# A nanobody interface on a bacterial peptidase

The surface that the nanobody covers on this bacterial peptidase centres on a helix bearing both acidic and hydrophobic side chains. The target's N-terminus, a shorter helical segment and neighbouring loops complete the site.

Target sequence: MILSFRSRGLKRLHVKGDPRGLNPQHVAKIELILDMLDHARAPEDMNLAKLDFHKLTGENPPRWSVHINGNWCITFAFDGEDVVAVDYEDYH

Starting nanobody: QVQLQESGGGLVQAGGSLRLSCTVSGRISRPGNMGWFRQAAGKGREFVAAMSSYSGSTYHTDSVKGRFTISKDSAKNTMYLQMNSLKPEDTAVYYCAHAFYLPDSGEILFLSNWGQGTQVTVSS

A model of the two together, with the target as the first chain:
């Protein structure tokens, strides 16, 4: 279950279904990724070939990334079986 | 912790029908996107059907298209697979899981937290 967000835009989309502040071309895939995260129990549940799942280097506590489109990613951490600190980032 | 429980399997003669159920329970915010896959003895997992919660669209593998129908009852947190015109080739353990259809690629992704499965056996 997602317990917290760093991104106000992702939180608004997940909680209210309101896509304002997000790239409209990403909204459908963002919704899918957030729905997957809400049902994930461990980071490895997001390790799916089309998502380019990987652990971010140098993060403490650990964080992971999945790919949206272009350079944009959703990043997240786990607290037990829950997902926290979900963010929407330009991947450079 | 979210739990998935499959039911409704059994032994049926070819041409017969079964209705499988997948009930979502435990620590819930919402049921999410759901789907079915199956595994016959000595074979790999095969996608059967999925339903998108955001579009309402349904997706079926070609071998079951027109015979199987996926549906849901949101009030009961339950997904169904109506299986008609069953064939011996449909014999397998059927699993429900959180499943996601990617419109860009047409690919179906399953999370790894599926239930214990329900056996469907179709005799000739």
């Amino acid at each position: 279950m997602i317990l917290s967000f760093r991104s106000r835009g992702l939180k608004r989309l997940h909680v209210k279904g309101d896509p304002r502040g997000l790239n409209p071309q990403h909204v459908a895939k963002i919704e899918l990724i957030l729905d997957m995260l809400d049902h994930a129990r461990a980071p490895e549940d997001m390790n799916l070939a089309k998502l380019d799942f990987h652990k971010l280097t140098g993060e403490n506590p650990p964080r992971w990334s999945v790919h949206i489109n272009g350079n944009w990613c959703i990043t997240f951490a786990f607290d037990g079986e829950d997902v926290v600190a979900v963010d929407y980032e330009d991947y450079h | 912790q979210v739990q998935l429980q499959e039911s409704g399997g059994g032994l049926v003669q070819a041409g017969g029908s079964l209705r499988l159920s997948c009930t979502v329970s435990g620590r819930i915010s919402r049921p999410g996107n759901m789907g079915w896959f199956r595994q016959a003895a000595g074979k790999g997992r095969e996608f059967v059907a999925a339903m998108s919660s955001y579009s309402g669209s349904t997706y079926h593998t070609d071998s079951v298209k027109g015979r199987f129908t996926i549906s849901k009852d949101s009030a009961k947190n339950t997904m169904y697979l109506q299986m008609n015109s069953l064939k011996p080739e449909d014999t397998a353990v059927y699993y429900c899981a959180h499943a996601f259809y990617l419109p860009d690629s047409g690919e179906i992704l399953f999370l790894s937290n599926w239930g214990q499965g329900t056996q469907v056996t179709v005799s000739s």

Residues are numbered sequentially along each chain, without an antibody numbering scheme. All structures and binding changes come from computer prediction, and none has been measured. Each round edits the nanobody and is compared with the best design so far, called the reference.

## The central helix and its flanks

Round 1 makes Phe100→Tyr in CDR3. The starting design has no reliable pose, so no contacts can be assigned to the phenylalanine. Predicted affinity is much higher, and the variant becomes the reference. Tyr100 packs against target Leu32, Asp35 and Met36 and hydrogen-bonds to Asp35. The added hydroxyl probably anchors a ring well suited to this partly hydrophobic, partly acidic surface.

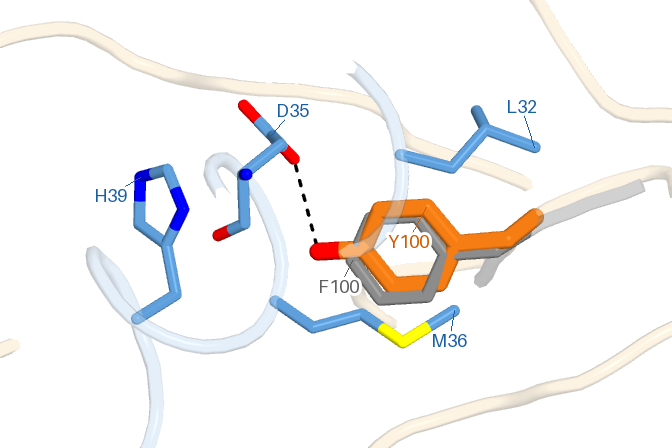
Phe100→Tyr beside target Leu32, Asp35, Met36 and His39, with the old side chain gray, the new one orange and target residues blue. The close-ups each come from a single predicted structure, whose polar contacts are dashed; a bond that most other predictions lack is treated as absent in the text.

Round 2 introduces Phe110→Tyr/Ser112→Pro in CDR3, where Phe110 grazes target Leu48 and Ser112 has no consistent partner. Computed binding goes up, and both edits are kept. Tyr110 still only grazes Leu48, but Pro112 rests on target Asp45 and binder Leu111 gains contact with target Met36. Proline may steady the loop, although the edits are not tested separately.

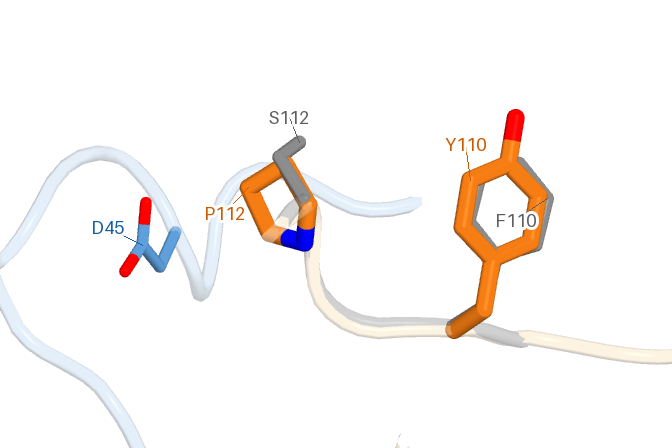
Phe110→Tyr/Ser112→Pro, with target Asp45.

Round 3 tries Glu107→Pro/Pro112→Ala, replacing CDR3 residues that lie against target Lys50 and Asp45, respectively. The variant comes out behind in the prediction and is dropped. Neither new residue holds a contact, and the pose shifts. Binder Leu109 leaves target Leu48 and Leu51, and binder Leu111 leaves target Met36. New contacts, from binder Tyr54 to target His14 and binder Tyr110 to Met36, apparently do not compensate.

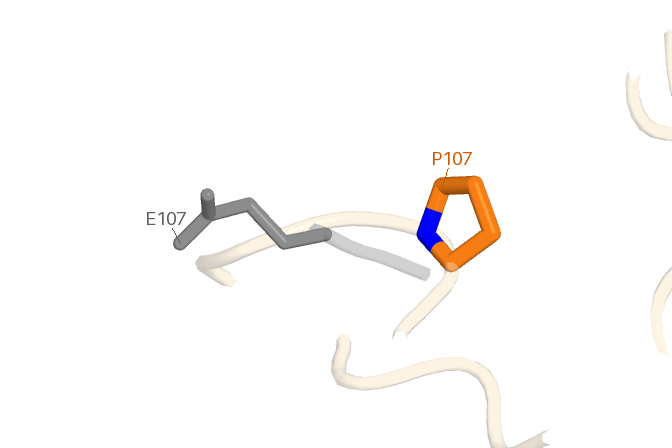
Glu107→Pro, with the old binder laid onto the new pose and no target residue close enough to draw.

## The N-terminal edge and the middle of the site

Round 4 combines Ser29→Arg/Pro31→Leu/Tyr101→Glu. In CDR1, Ser29 hydrogen-bonds to target Asp38 and the Pro31 backbone to target His39; in CDR3, Tyr101 brushes target Leu32. Predicted affinity is higher, making this the new reference.

Arg29 forms a salt bridge with Asp38, packs against target Met1, and hydrogen-bonds to target His14 and the Ile2 backbone. Leu31 and Glu101 make only glancing contacts. Binder Leu102 now meets target Lys50, and binder Pro103 meets target Ala28 and Lys29. Arginine's reach and charge plausibly explain the gain, but its contribution is not isolated.

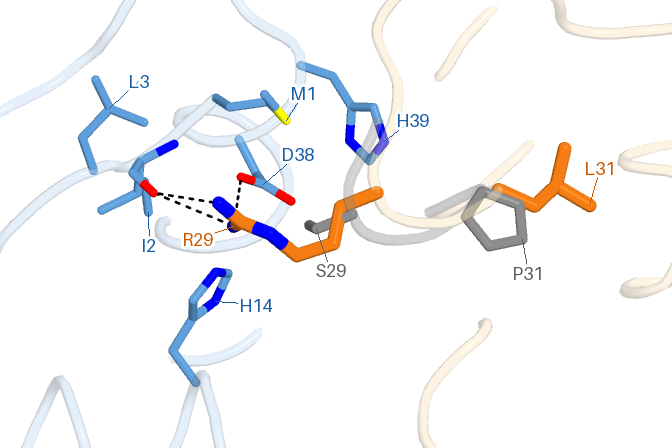
Ser29→Arg/Pro31→Leu, with target Met1, Ile2, Leu3, His14, Asp38 and His39.

Round 5 makes Tyr100→Leu, replacing the residue that covers target Leu32 and Met36 and hydrogen-bonds to Asp35. Computed binding goes down sharply, so tyrosine stays. Leucine retains the hydrophobic partners but loses Asp35, while binder Leu102 and Pro103 lose target Lys50 and Lys29. Together with round 1, this suggests that hydrophobic bulk alone is insufficient here.

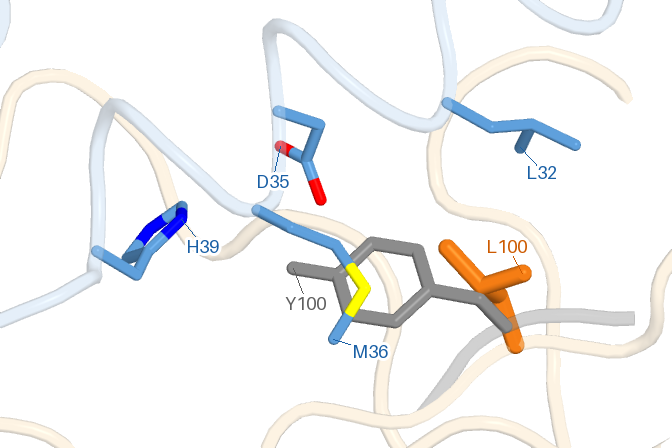
Tyr100→Leu, with target Leu32, Asp35, Met36 and His39.

Round 6 reverses a charge with Glu101→Arg, at a position that just reaches target Leu32. Predicted affinity is essentially unchanged, and the reference stands. Arginine is equally peripheral, which probably explains the tolerance, and binder Arg30 loses a hydrogen bond to target His14 without evident cost.

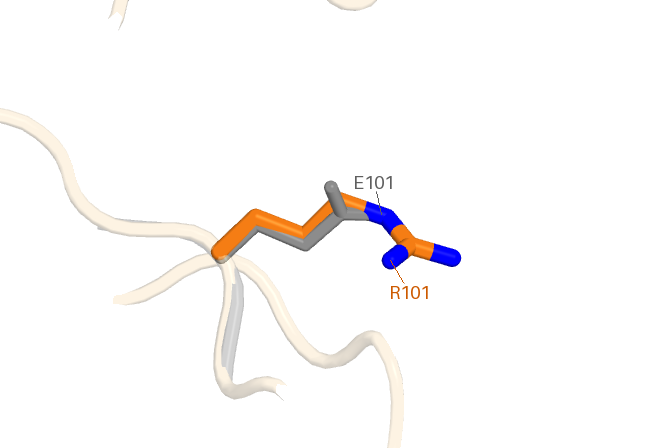
Glu101→Arg, with no target residue close enough to draw.

## The contact surfaces of CDR3 and CDR1

Round 7 tests Leu102→Ile/Pro103→Ile/Leu111→Phe. On the target, Leu102 contacts Lys50, Pro103 contacts Ala28 and Lys29, and Leu111 sits on Met36, His39 and Asp45. This variant comes out far behind in the prediction and is discarded. Ile102 moves to target Leu32, and Ile103 only skims Ala28. Phe111 adds target Ala40 and Leu48, but binder Pro112 loses Asp45 and binder Asn113 loses target Arg41. The larger ring may displace its neighbours, though any of the edits could contribute.

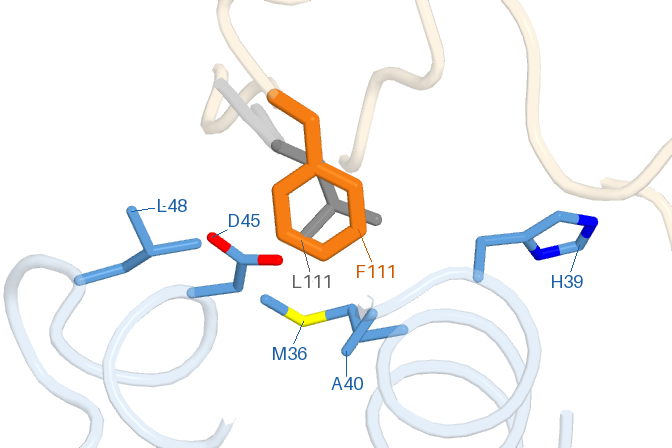
Leu111→Phe, with target Met36, His39, Ala40, Asp45 and Leu48.

Round 8 changes CDR1 with Leu31→Glu/Gly32→Asp/Asn33→Ile. Leu31 lightly touches target His39, Gly32 skims Asp35 and His39, and Asn33 lies against Asp35, hydrogen-bonding to it through the backbone. Predicted affinity is much lower, and the edits are rejected. No reliable pose remains to inspect, but added carboxylates near target Asp35 and Asp38 could well be repelled.

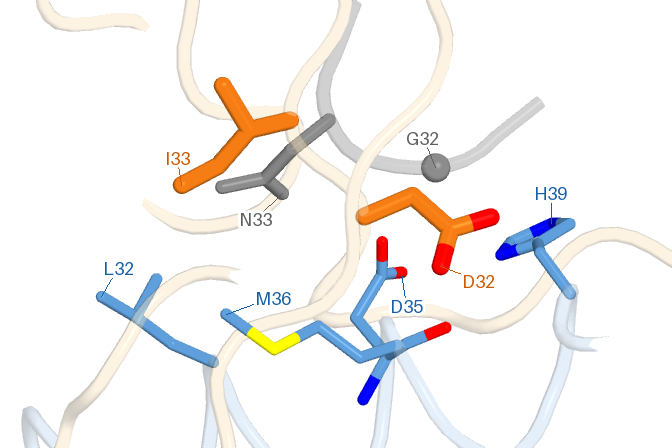
Gly32→Asp/Asn33→Ile laid onto the earlier design's pose, with target Leu32, Asp35, Met36 and His39.

Round 9 makes Met34→Leu at a CDR1 position with no stable target contact. Computed binding holds level, and methionine is retained. Leucine likewise stays off the target, as suits a conservative swap outside the interface, although binder Gln1 picks up target Arg41.

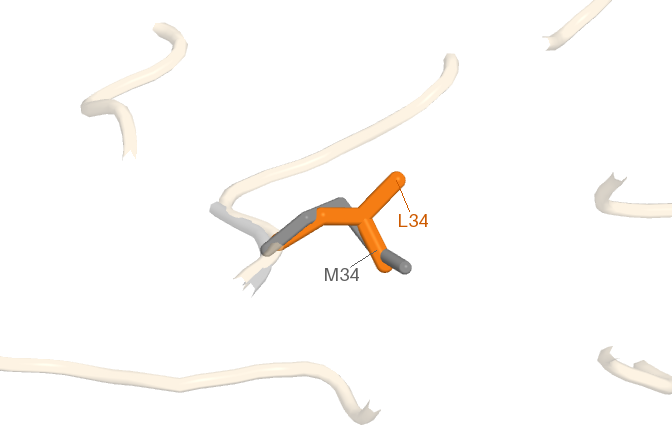
Met34→Leu, with no target residue near enough to draw.

Round 10 applies Gly32→Thr/Ser53→Phe/Leu111→Phe. Gly32 grazes target Asp35 and His39, Ser53 in CDR2 grazes Asp35, and Leu111 rests on target Met36, His39 and Asp45. Computed binding goes down steeply, leaving the reference in place.

Thr32 packs against Asp35 and His39, Phe53 finds no steady partner, and Phe111 extends to target Ala40, Met46 and Leu48. Binder Arg30 loses hydrogen bonds to target His14 and His39, and binder Asn33 trades its backbone bond to Asp35 for another hydrogen bond to that residue. Crowding at position 32 or 111 is a possible cause; neither is changed alone.

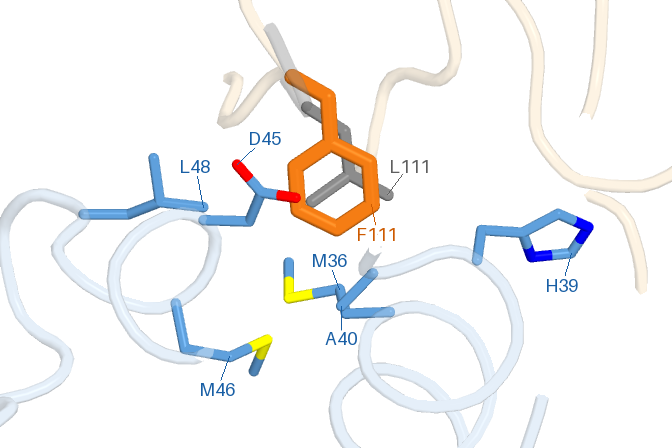
Leu111→Phe, with target Met36, His39, Ala40, Asp45, Met46 and Leu48.

## The hydrophobic patch and the rim

Round 11 shortens a CDR3 side chain with Leu109→Val, where leucine spans target Met36, Leu48, Ala49 and Leu51. The prediction puts the variant about level with the reference, which is kept. Valine holds only Leu48, so filling the whole patch seems unnecessary.

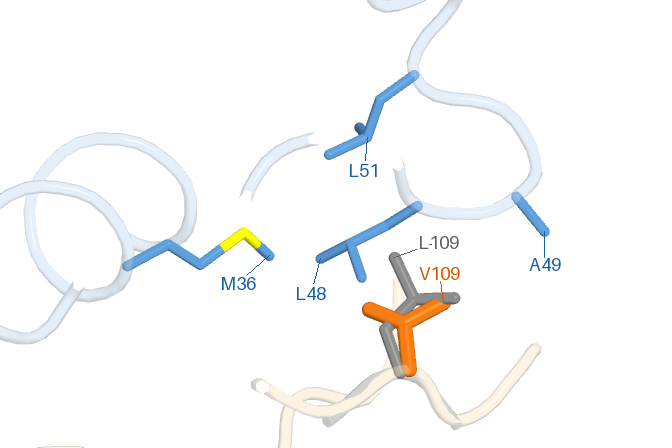
Leu109→Val, with target Met36, Leu48, Ala49 and Leu51.

Round 12 pairs Ile28→Thr/Ser52→Asn. Ile28 in CDR1 brushes target Met1, while Ser52 in CDR2 has no lasting contact. Predicted affinity hardly moves, and neither edit is adopted. Thr28 hydrogen-bonds to target His39 and Asn52 grazes target Leu32; the new bond may merely replace one to water.

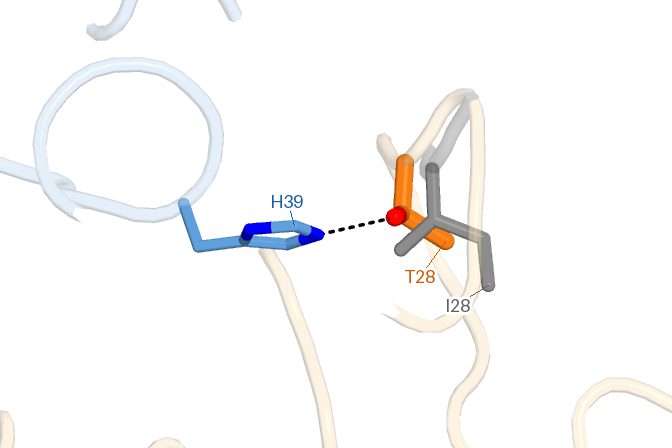
Ile28→Thr, with target His39.

Round 13 tries Leu109→Ile, again replacing the leucine on target Met36, Leu48, Ala49 and Leu51. Computed binding is about the same, so leucine stays. Isoleucine keeps all but Ala49, consistent with a patch that accepts several aliphatic shapes. Binder Glu107 gains a salt bridge to target Lys50, while binder Arg30 loses a hydrogen bond to target His14.

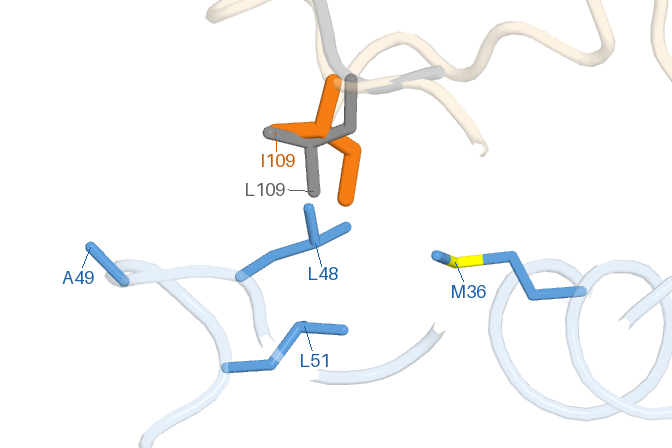
Leu109→Ile, with target Met36, Leu48, Ala49 and Leu51.

Round 14 makes Leu31→His/Asn113→Lys. Leu31 is at the fringe of target His39, and Asn113 in CDR3 packs against and hydrogen-bonds to target Arg41. The pair comes out far behind in the prediction and is not kept. The model finds no dependable pose. Repulsion between lysine and Arg41 is plausible, but the histidine may also matter.

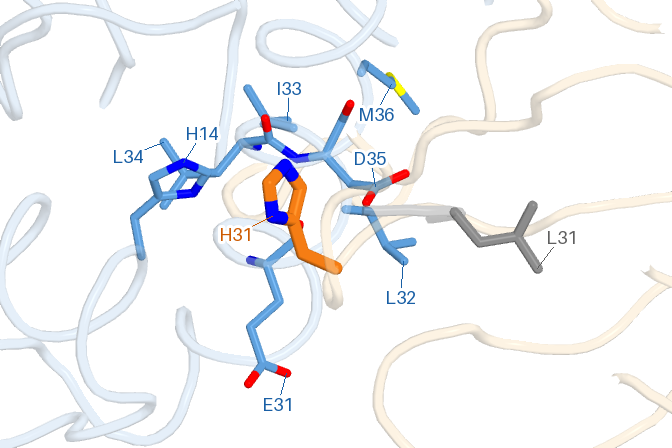
Leu31→His laid onto the earlier design's pose, with target His14 and Glu31 through Met36.

Round 15 introduces Tyr54→Arg/Pro103→Leu. Tyr54 in CDR2 lies on target Glu31 and Asp35 and hydrogen-bonds to the Glu31 backbone; Pro103 contacts target Ala28 and Lys29. Predicted affinity remains similar, and the reference is unchanged. Arg54 packs against Glu31 and forms a salt bridge with it, as binder Glu107 does with target Lys50, while Leu103 only brushes Ala28. The charge pairs may offset the lost packing.

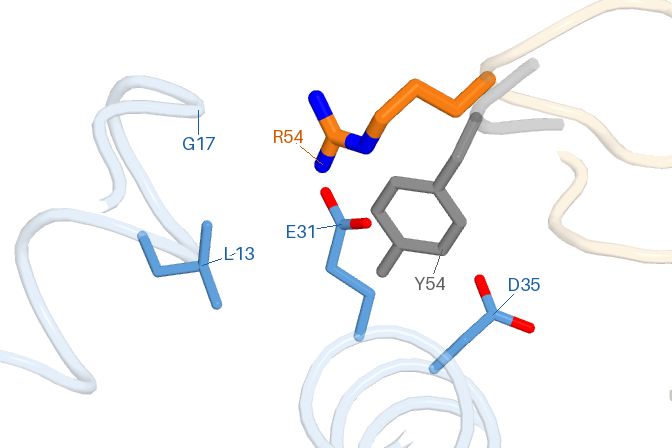
Tyr54→Arg, with target Leu13, Gly17, Glu31 and Asp35.

Round 16 combines Arg27→Gly/Tyr100→His/Asn113→Ser. Arg27 in CDR1 packs against target Met1 and forms a salt bridge with Asp82. Tyr100 engages target Leu32, Asp35 and Met36, and Asn113 holds target Arg41. Computed binding goes down by a wide margin, and the variant is set aside. Gly27 barely reaches Met1, His100 keeps only Leu32, and Ser113 skims Arg41 and target Asp45. Polar contacts vanish at each site, so the loss cannot be assigned to one edit.

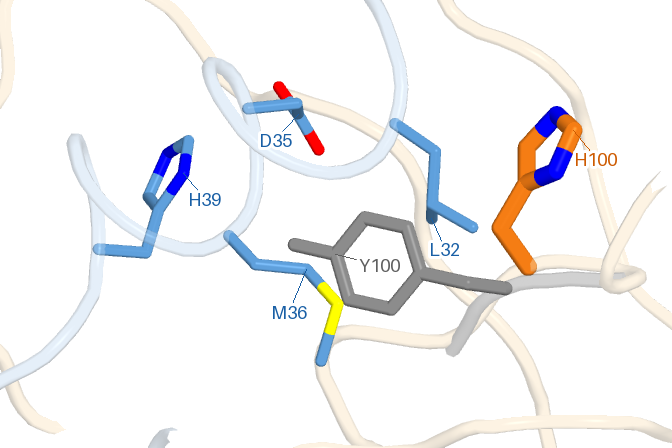
Tyr100→His, with target Leu32, Asp35, Met36 and His39.

## What the target wants from a binder

The best design is that of round 4, carrying Ser29→Arg/Pro31→Leu/Phe100→Tyr/Tyr101→Glu/Phe110→Tyr/Ser112→Pro. It has a confidently modelled interface and much higher predicted affinity than the start.

Final nanobody: QVQLQESGGGLVQAGGSLRLSCTVSGRIRRLGNMGWFRQAAGKGREFVAAMSSYSGSTYHTDSVKGRFTISKDSAKNTMYLQMNSLKPEDTAVYYCAHAYELPDSGEILYLPNWGQGTQVTVSS

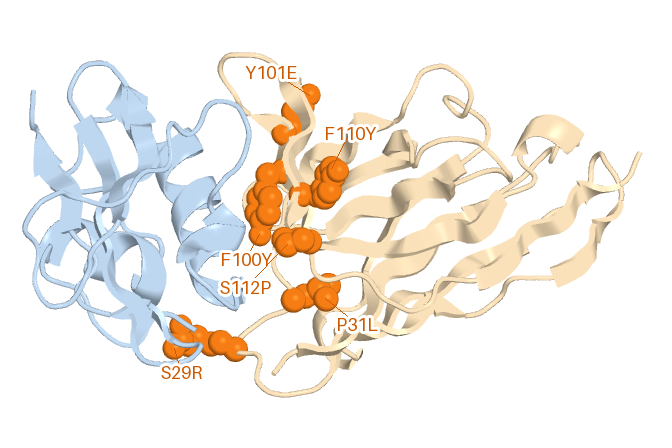
The final complex, with the target pale blue, the binder pale orange and side chains that differ from the start shown as orange spheres.

The predictions most clearly favor tyrosine at binder position 100, combining a ring over target Leu32 and Met36 with a hydrogen bond to Asp35. With less direct evidence, they favor arginines at 27 and 29 facing target Asp82 and Asp38, and Gly32 and Asn33 close to the central helix. They also favor binder Leu111, Pro112 and Asn113 along the surface formed by target Met36, His39, Arg41 and Asp45. Binder position 109 accepts leucine, isoleucine or valine, and position 101 accepts either charge.

The predictions argue against replacing binder Tyr100. Judging from combined edits only, they also disfavor acidic CDR1 residues near the target's aspartates, lysine facing target Arg41, and extra bulk at binder positions 32 and 111, even when it adds contacts.